# Fitting a nanobody to the surface of primo-2

A site that mixes aromatic rings with charged groups poses a double problem: a binder must cover the rings while leaving each charge either a partner or access to water. Here such a site, made mostly of loops, lay on low molecular weight phosphotyrosine protein phosphatase 2 (primo-2) from Drosophila melanogaster.

Target sequence: MGKRSQKSSVLMVCVGNLCRSPIAEAVMRDLVARAGLQGEWHVESAGIEDWHSGHQPDERALNVLARHNIEYNGKARVLAPEDFLEFDYIFAMDLSNLAALRRMAPKGTTAKLLILGNFGLKPDERIIEDPYYDIGEASFEEIYRQCSIACRNFLKQARLKQIM

Starting nanobody (VHH): EVQLVESGGGLVQPGGSLTLSCAASGSTFSSYRLAWYRQAPGKKRELVAGITSGGRTKYMDSVKGRFTISRDNAKNSVYLQMNSLRAEDTAVYYCAAHTWSEPYGRLDYWGQGTLVTVSS

Co-folded model of the target and the binder:
Amino acid sequence: MGKRSQKSSVLMVCVGNLCRSPIAEAVMRDLVARAGLQGEWHVESAGIEDWHSGHQPDERALNVLARHNIEYNGKARVLAPEDFLEFDYIFAMDLSNLAALRRMAPKGTTAKLLILGNFGLKPDERIIEDPYYDIGEASFEEIYRQCSIACRNFLKQARLKQIM
Amino acid sequence: EVQLVESGGGLVQPGGSLTLSCAASGSTFSSYRLAWYRQAPGKKRELVAGITSGGRTKYMDSVKGRFTISRDNAKNSVYLQMNSLRAEDTAVYYCAAHTWSEPYGRLDYWGQGTLVTVSS
Repeated sequence: MGKRSQKSSVLMVCVGNLCRSPIAEAVMRDLVARAGLQGEWHVESAGIEDWHSGHQPDERALNVLARHNIEYNGKARVLAPEDFLEFDYIFAMDLSNLAALRRMAPKGTTAKLLILGNFGLKPDERIIEDPYYDIGEASFEEIYRQCSIACRNFLKQARLKQIM
Repeated sequence: EVQLVESGGGLVQPGGSLTLSCAASGSTFSSYRLAWYRQAPGKKRELVAGITSGGRTKYMDSVKGRFTISRDNAKNSVYLQMNSLRAEDTAVYYCAAHTWSEPYGRLDYWGQGTLVTVSS
């Protein structure tokens, strides 16, 4: 029995699932919906650390999404071992996230572990930096911009079957 | 409710060192994300260094290799070791604690600040 349903599946990951990965999830889900692909794509997000489980995202993330007409109702959850078998793509926001994913991945992992920003962003913008400690919403708007470019580029490449 | 009190600021020559300390009151210090921020005259407050409850650190680029953030949960304290100080490090330094409450979301607590002056 295949672990994949009839849908392609994407898991967006950052440390706490409060700032970056909720934005990435929301942007990807919105892109999929606007393209009429809801029947073909499943999108979630999760965190590497579990102490934020059940929390709503940082209000700044929600504010940026709302300014771009994207509603988000998700809550933080911790990454689980079964995610590595259930998701086709697991996206890290930065290199520390990717290293953590590689350490956590069980034997038999079928998911592709990737840096989200490697899709369509310039080399000096490919790391989607942790905005948690920043003051104000400017870095969250920048994260929205980065995620929009990366998710659009990824979806295009995935539909042309160029991701291996 | 959390109260934060910074200490250790002062006048120092370029190339010198200072250690900033921040003592926290409150029942759940070990769960806080802690940080040092600074604000120079006429500038916005900016992150200097942060440390999670699990001990992971983050530094602004201009202080990497010169500053070290650490925490001591037994003493409810966070520290900033500042080495190789430069004139551009002159600022009021603020200790901050970032926590979460289910009905309120993220809650930020700030100290009163301690002045660091780097001058020859």

Residues are numbered sequentially along each chain, not by an antibody scheme, and CDR1 to CDR3 are the binder's variable loops. Each step altered the template, meaning the best design so far. All structures and binding effects described here were inferred by computation, not observed.

## Step 1. Positions 58 and 104

Changing K to R at position 58 and Y to S at position 104 left predicted binding equally poor. Neither the starting design nor this CDR2 and CDR3 variant could be placed reliably on the target, and the template stayed.

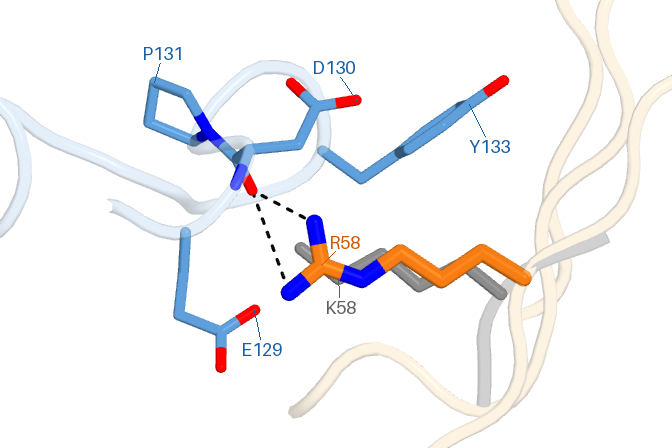
K to R at position 58, with the old side chain gray, the new one orange, and target E129, D130, P131 and Y133 blue. In every panel, a dashed line is a polar contact in that particular model; the description keeps to bonds found in a majority of the models.

## Step 2. Position 30

S to R at position 30, in CDR1, gave an equally poor predicted binder. The added charge produced no dependable binding mode and was not kept.

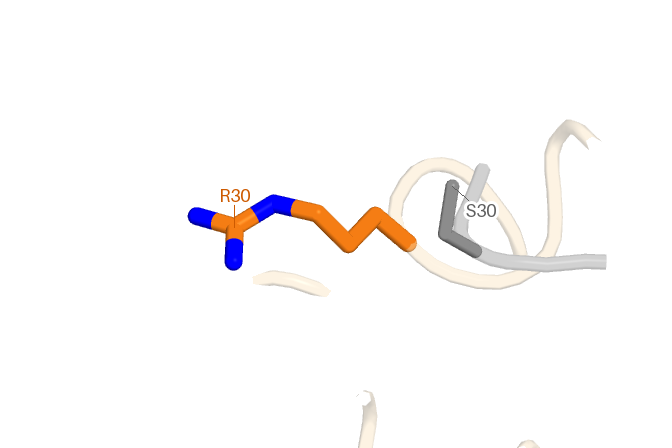
S to R at position 30, with no target residue near enough to draw.

## Step 3. Positions 32, 33 and 58

Y to N at position 32, R to Y at position 33 and K to R at position 58 made no difference by the score. The complex remained uncertain, and the starting design was still the template.

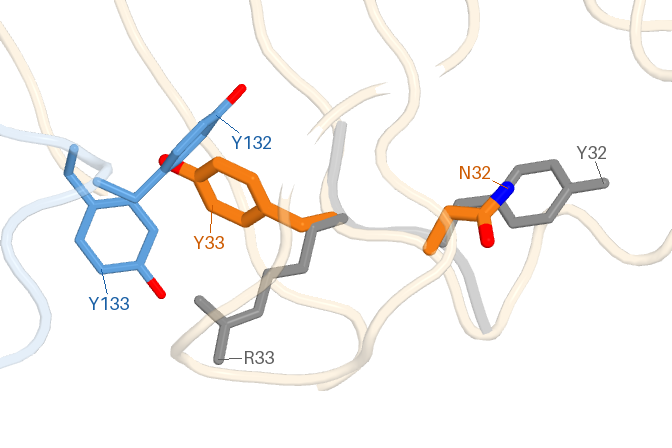
Y to N at position 32 and R to Y at position 33 near target Y132 and Y133, with the old binder overlaid on the new pose.

## Step 4. Positions 30 and 33

With S to R at position 30 and R to A at position 33, predicted binding was far stronger. A defined complex emerged, in which binder A33 rested against target Y132 and binder R30 made no lasting contact.

Since R30 alone had achieved nothing, the comparison singled out alanine. Its methyl group probably let the target's ring approach where a long arginine had obstructed it. Both changes entered the template.

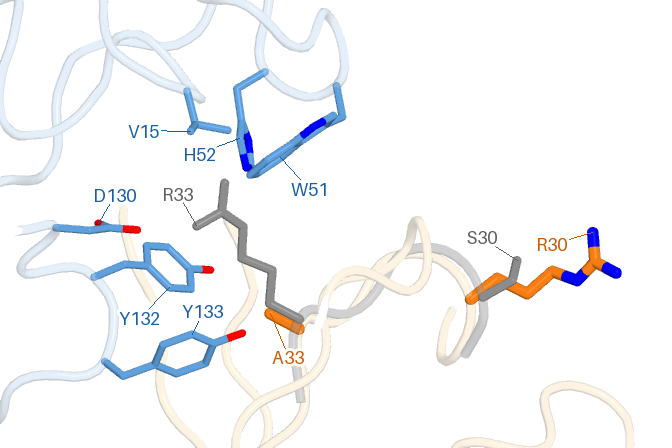
R to A at position 33 and S to R at position 30, with target residues including W51, H52, Y132 and Y133.

## Step 5. Positions 30, 33 and 58

R to S at position 30, A to F at position 33 and K to R at position 58 gave a far poorer predicted binder, which was discarded. In the template, A33 had met target Y132, and K58 had engaged target D130 and Y133; now no reliable arrangement remained. Crowding at position 33 was the likely cause, consistent with the earlier arginine and tyrosine, although phenylalanine was not tested alone.

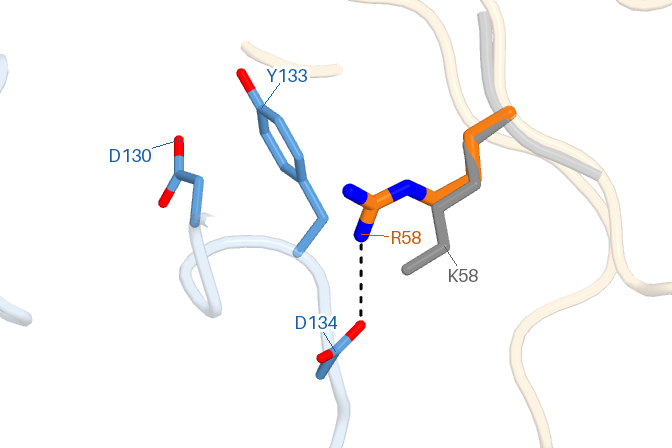
K to R at position 58 near target D130, Y133 and D134, with the old binder overlaid on the new pose.

## Step 6. Positions 30, 31, 53, 58 and 104

This step combined R to S at position 30, S to L at position 31, S to Y at position 53, K to R at position 58 and Y to Q at position 104. The result was far superior by the score and became the template.

Binder positions 30, 31 and 53, previously without stable contacts, gathered around target W51: Y53 packed against it, while S30 and L31 grazed it. Binder Y32 gained packing with target W51 and H52 and a hydrogen bond to E49. Binder R58 kept lysine's contacts and added packing and a salt bridge with target D130. Binder Q104 brushed target Q56, and binder A33 left target Y132.

Covering tryptophan's broad ring plausibly helped, but no single change could be credited.

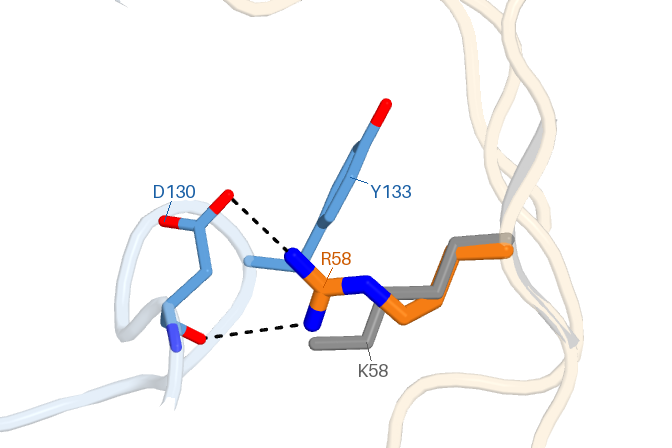
K to R at position 58 beside target D130 and Y133.

## Step 7. Position 58

R to K at position 58 left predicted binding about the same. Lysine lost the salt bridge and packing with target D130, but still bonded to its backbone and lay against Y133. Elsewhere, binder A33 and H98 gained contacts with target Y132, and binder R56 with target E49. The salt bridge therefore seemed either minor or compensated. The template retained R58.

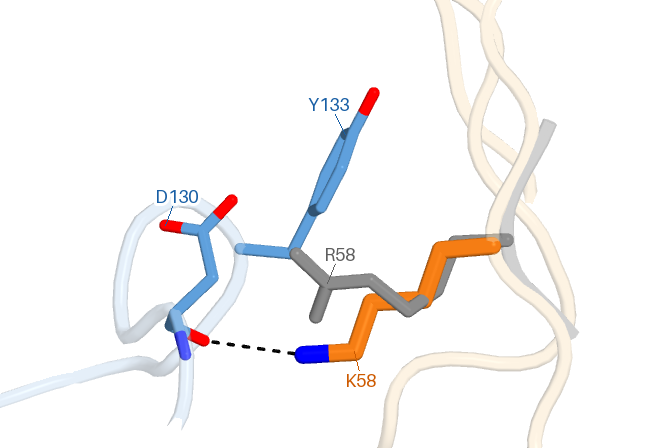
R to K at position 58 beside target D130 and Y133.

## Step 8. Positions 54 and 104

G to S at position 54 and Q to H at position 104 made predicted binding far weaker, and neither was kept. Binder position 54 had no stable contact before or after, while H104 skimmed target E59 as well as Q56. Despite new CDR3 contacts, binder Y32 lost its hold on target E49, W51 and H52. Glycine may have allowed a CDR2 shape that serine disfavored, but the two changes were not separated.

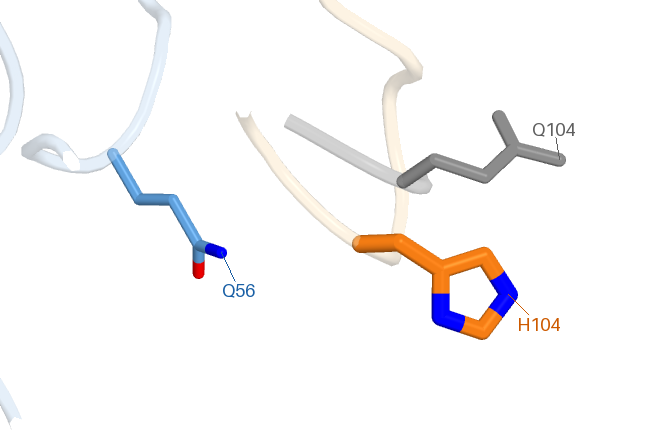
Q to H at position 104 beside target Q56.

## Step 9. Positions 104 and 107

Q to Y at position 104 and L to T at position 107 produced a better predicted binder, the new template. Binder Y104 only grazed target Q56 and E59, and T107, like the leucine, had no steady partner. Binder R106 gained packing against target D58, while binder R58 lost its salt bridge and packing with target D130. The benefit may have been indirect, through the seating of CDR3.

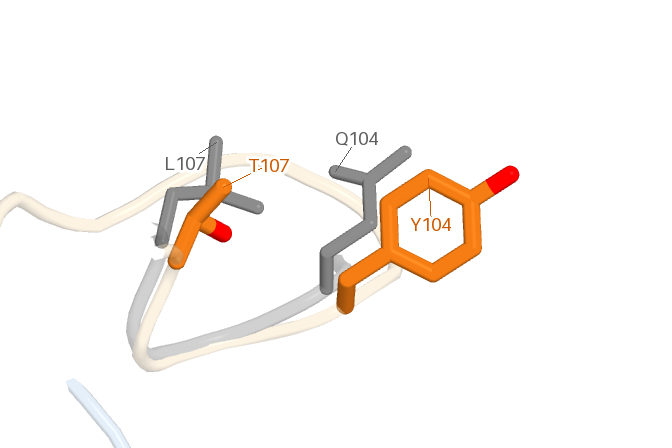
Q to Y at position 104 and L to T at position 107, with no target residue near enough to draw.

## Step 10. Positions 31, 34 and 104

After L to I at position 31, L to M at position 34 and Y to S at position 104, predicted binding was essentially unchanged. Binder I31 still brushed target W51, binder S104 brushed only target Q56, and position 34 remained without a regular contact. These positions appeared tolerant, and the template stood.

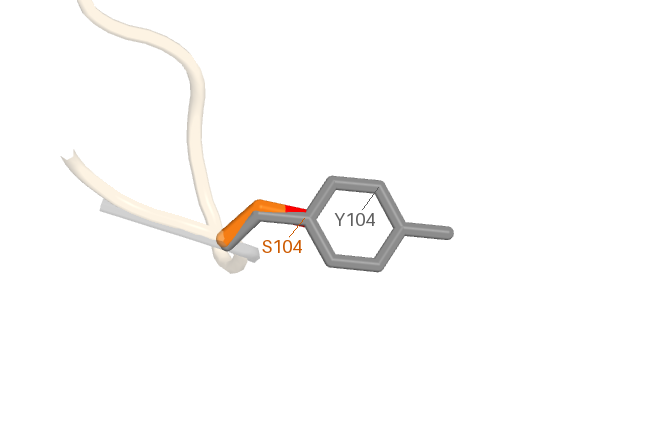
Y to S at position 104, with no target residue in drawing range.

## Step 11. Positions 31, 99 and 104

L to I at position 31, T to V at position 99 and Y to S at position 104 proved inferior by the score and were dropped. Binder T99 had lightly touched target W51 and Y132, whereas V99 and I31 made no stable contact. Although packing appeared elsewhere, binder W100 lost its packing with target H55, as did binder R106 with target D58.

Because I31 and S104 had been tolerated in step 10, suspicion fell on valine. It resembles threonine in shape but lacks the hydroxyl, which may have supported CDR3.

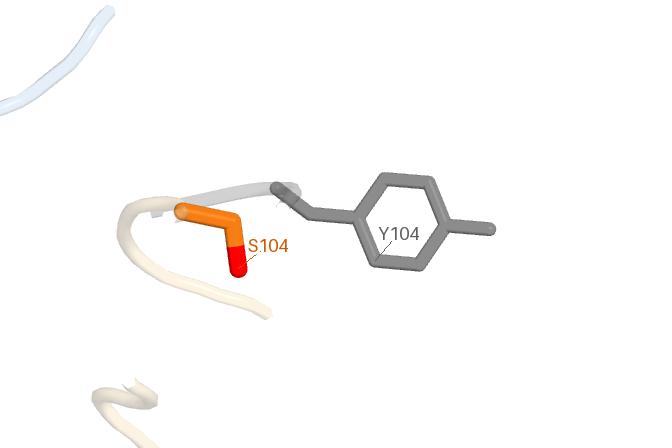
Y to S at position 104, with no target residue close enough to show.

## Step 12. Positions 28, 31 and 104

T to I at position 28, L to I at position 31 and Y to S at position 104 yielded a far poorer predicted binder. No credible complex formed, and the template was retained. By comparison with step 10, I28 was the likeliest cause, but binder T28 in CDR1 had no steady target partner, so contacts did not explain the loss.

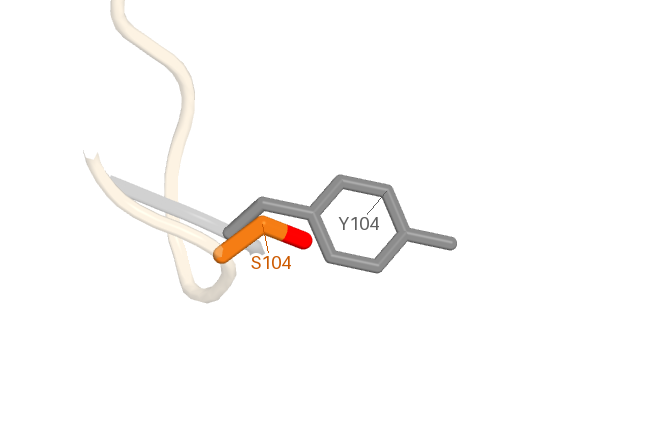
Y to S at position 104, with no target residue near enough to appear.

## Step 13. Positions 31, 97 and 104

With L to I at position 31, A to T at position 97 and Y to S at position 104, predicted binding was weaker, and the template stayed. Neither residue at position 97 held a target contact. Binder R106 lost packing with target D58 and Y132, although binder S30 gained it with target W51, and binder W100 with target L18 and H52. A branched side chain at the base of CDR3 may have shifted the loop.

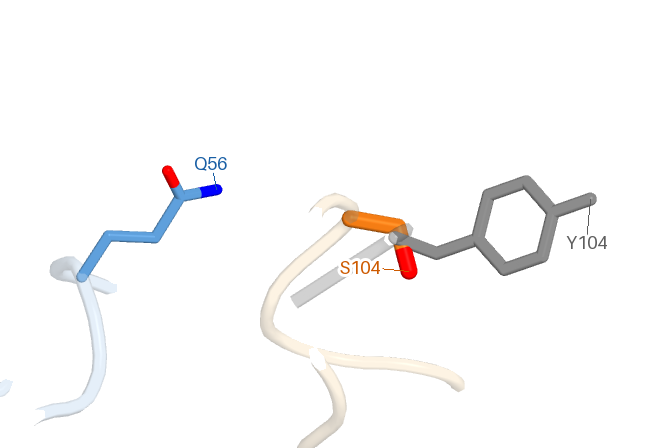
Y to S at position 104 beside target Q56.

## Step 14. Positions 56 and 100

R to K at position 56 and W to T at position 100 were far inferior by the score and were not adopted. Binder R56 had formed a salt bridge with target E49, and binder W100 had lain against target H55; the variant could not be placed reliably. Lysine has a shorter reach than arginine, and threonine cannot match tryptophan's surface, so either change, or both, could have been responsible.

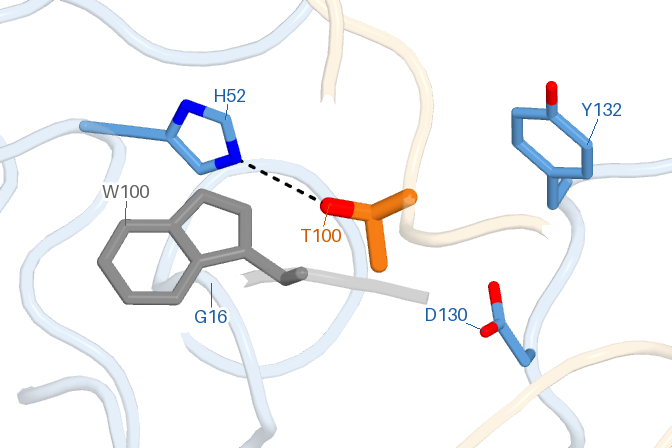
W to T at position 100 near target G16, H52, D130 and Y132, with the old binder overlaid on the new pose.

## The resulting design and its interface

The best design came from step 9: EVQLVESGGGLVQPGGSLTLSCAASGSTFSLYALAWYRQAPGKKRELVAGITYGGRTRYMDSVKGRFTISRDNAKNSVYLQMNSLRAEDTAVYYCAAHTWSEPYGRTDYWGQGTLVTVSS

It was a far better predicted binder than the start, with a confidently modelled interface, and differed by carrying L31, A33, Y53, R58 and T107.

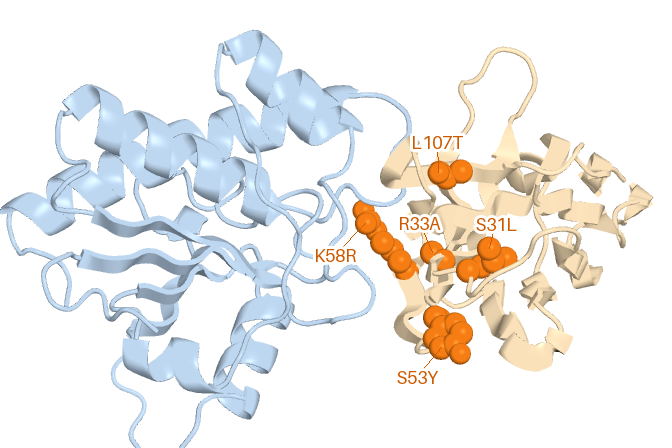
The whole final complex, with the target pale blue, the binder pale orange and side chains that differ from the start as orange spheres.

The predictions favored a binder that enclosed target Y132, Y133 and I135. Small A33 and A35, together with L47 and H98, received Y133, which also hydrogen-bonded to the backbone of binder I51. The framework's Y37, R45 and W110 covered I135. Aromatic binder residues served the other rings, with Y32 against target W51, H52 and Y132, and W100 against target H55.

Long, positive side chains suited the acidic positions. Binder R56 paired with target E49, and binder R106 with target D58, despite the nearby like charge of target R60. At binder position 58, either arginine or lysine reached the backbone of target D130.

Above all, the predictions favored avoiding bulk at binder position 33. More tentatively, because those changes came in groups, they favored preserving T28, G54, R56, A97, T99 and W100, even though several of these made little or no contact with the target.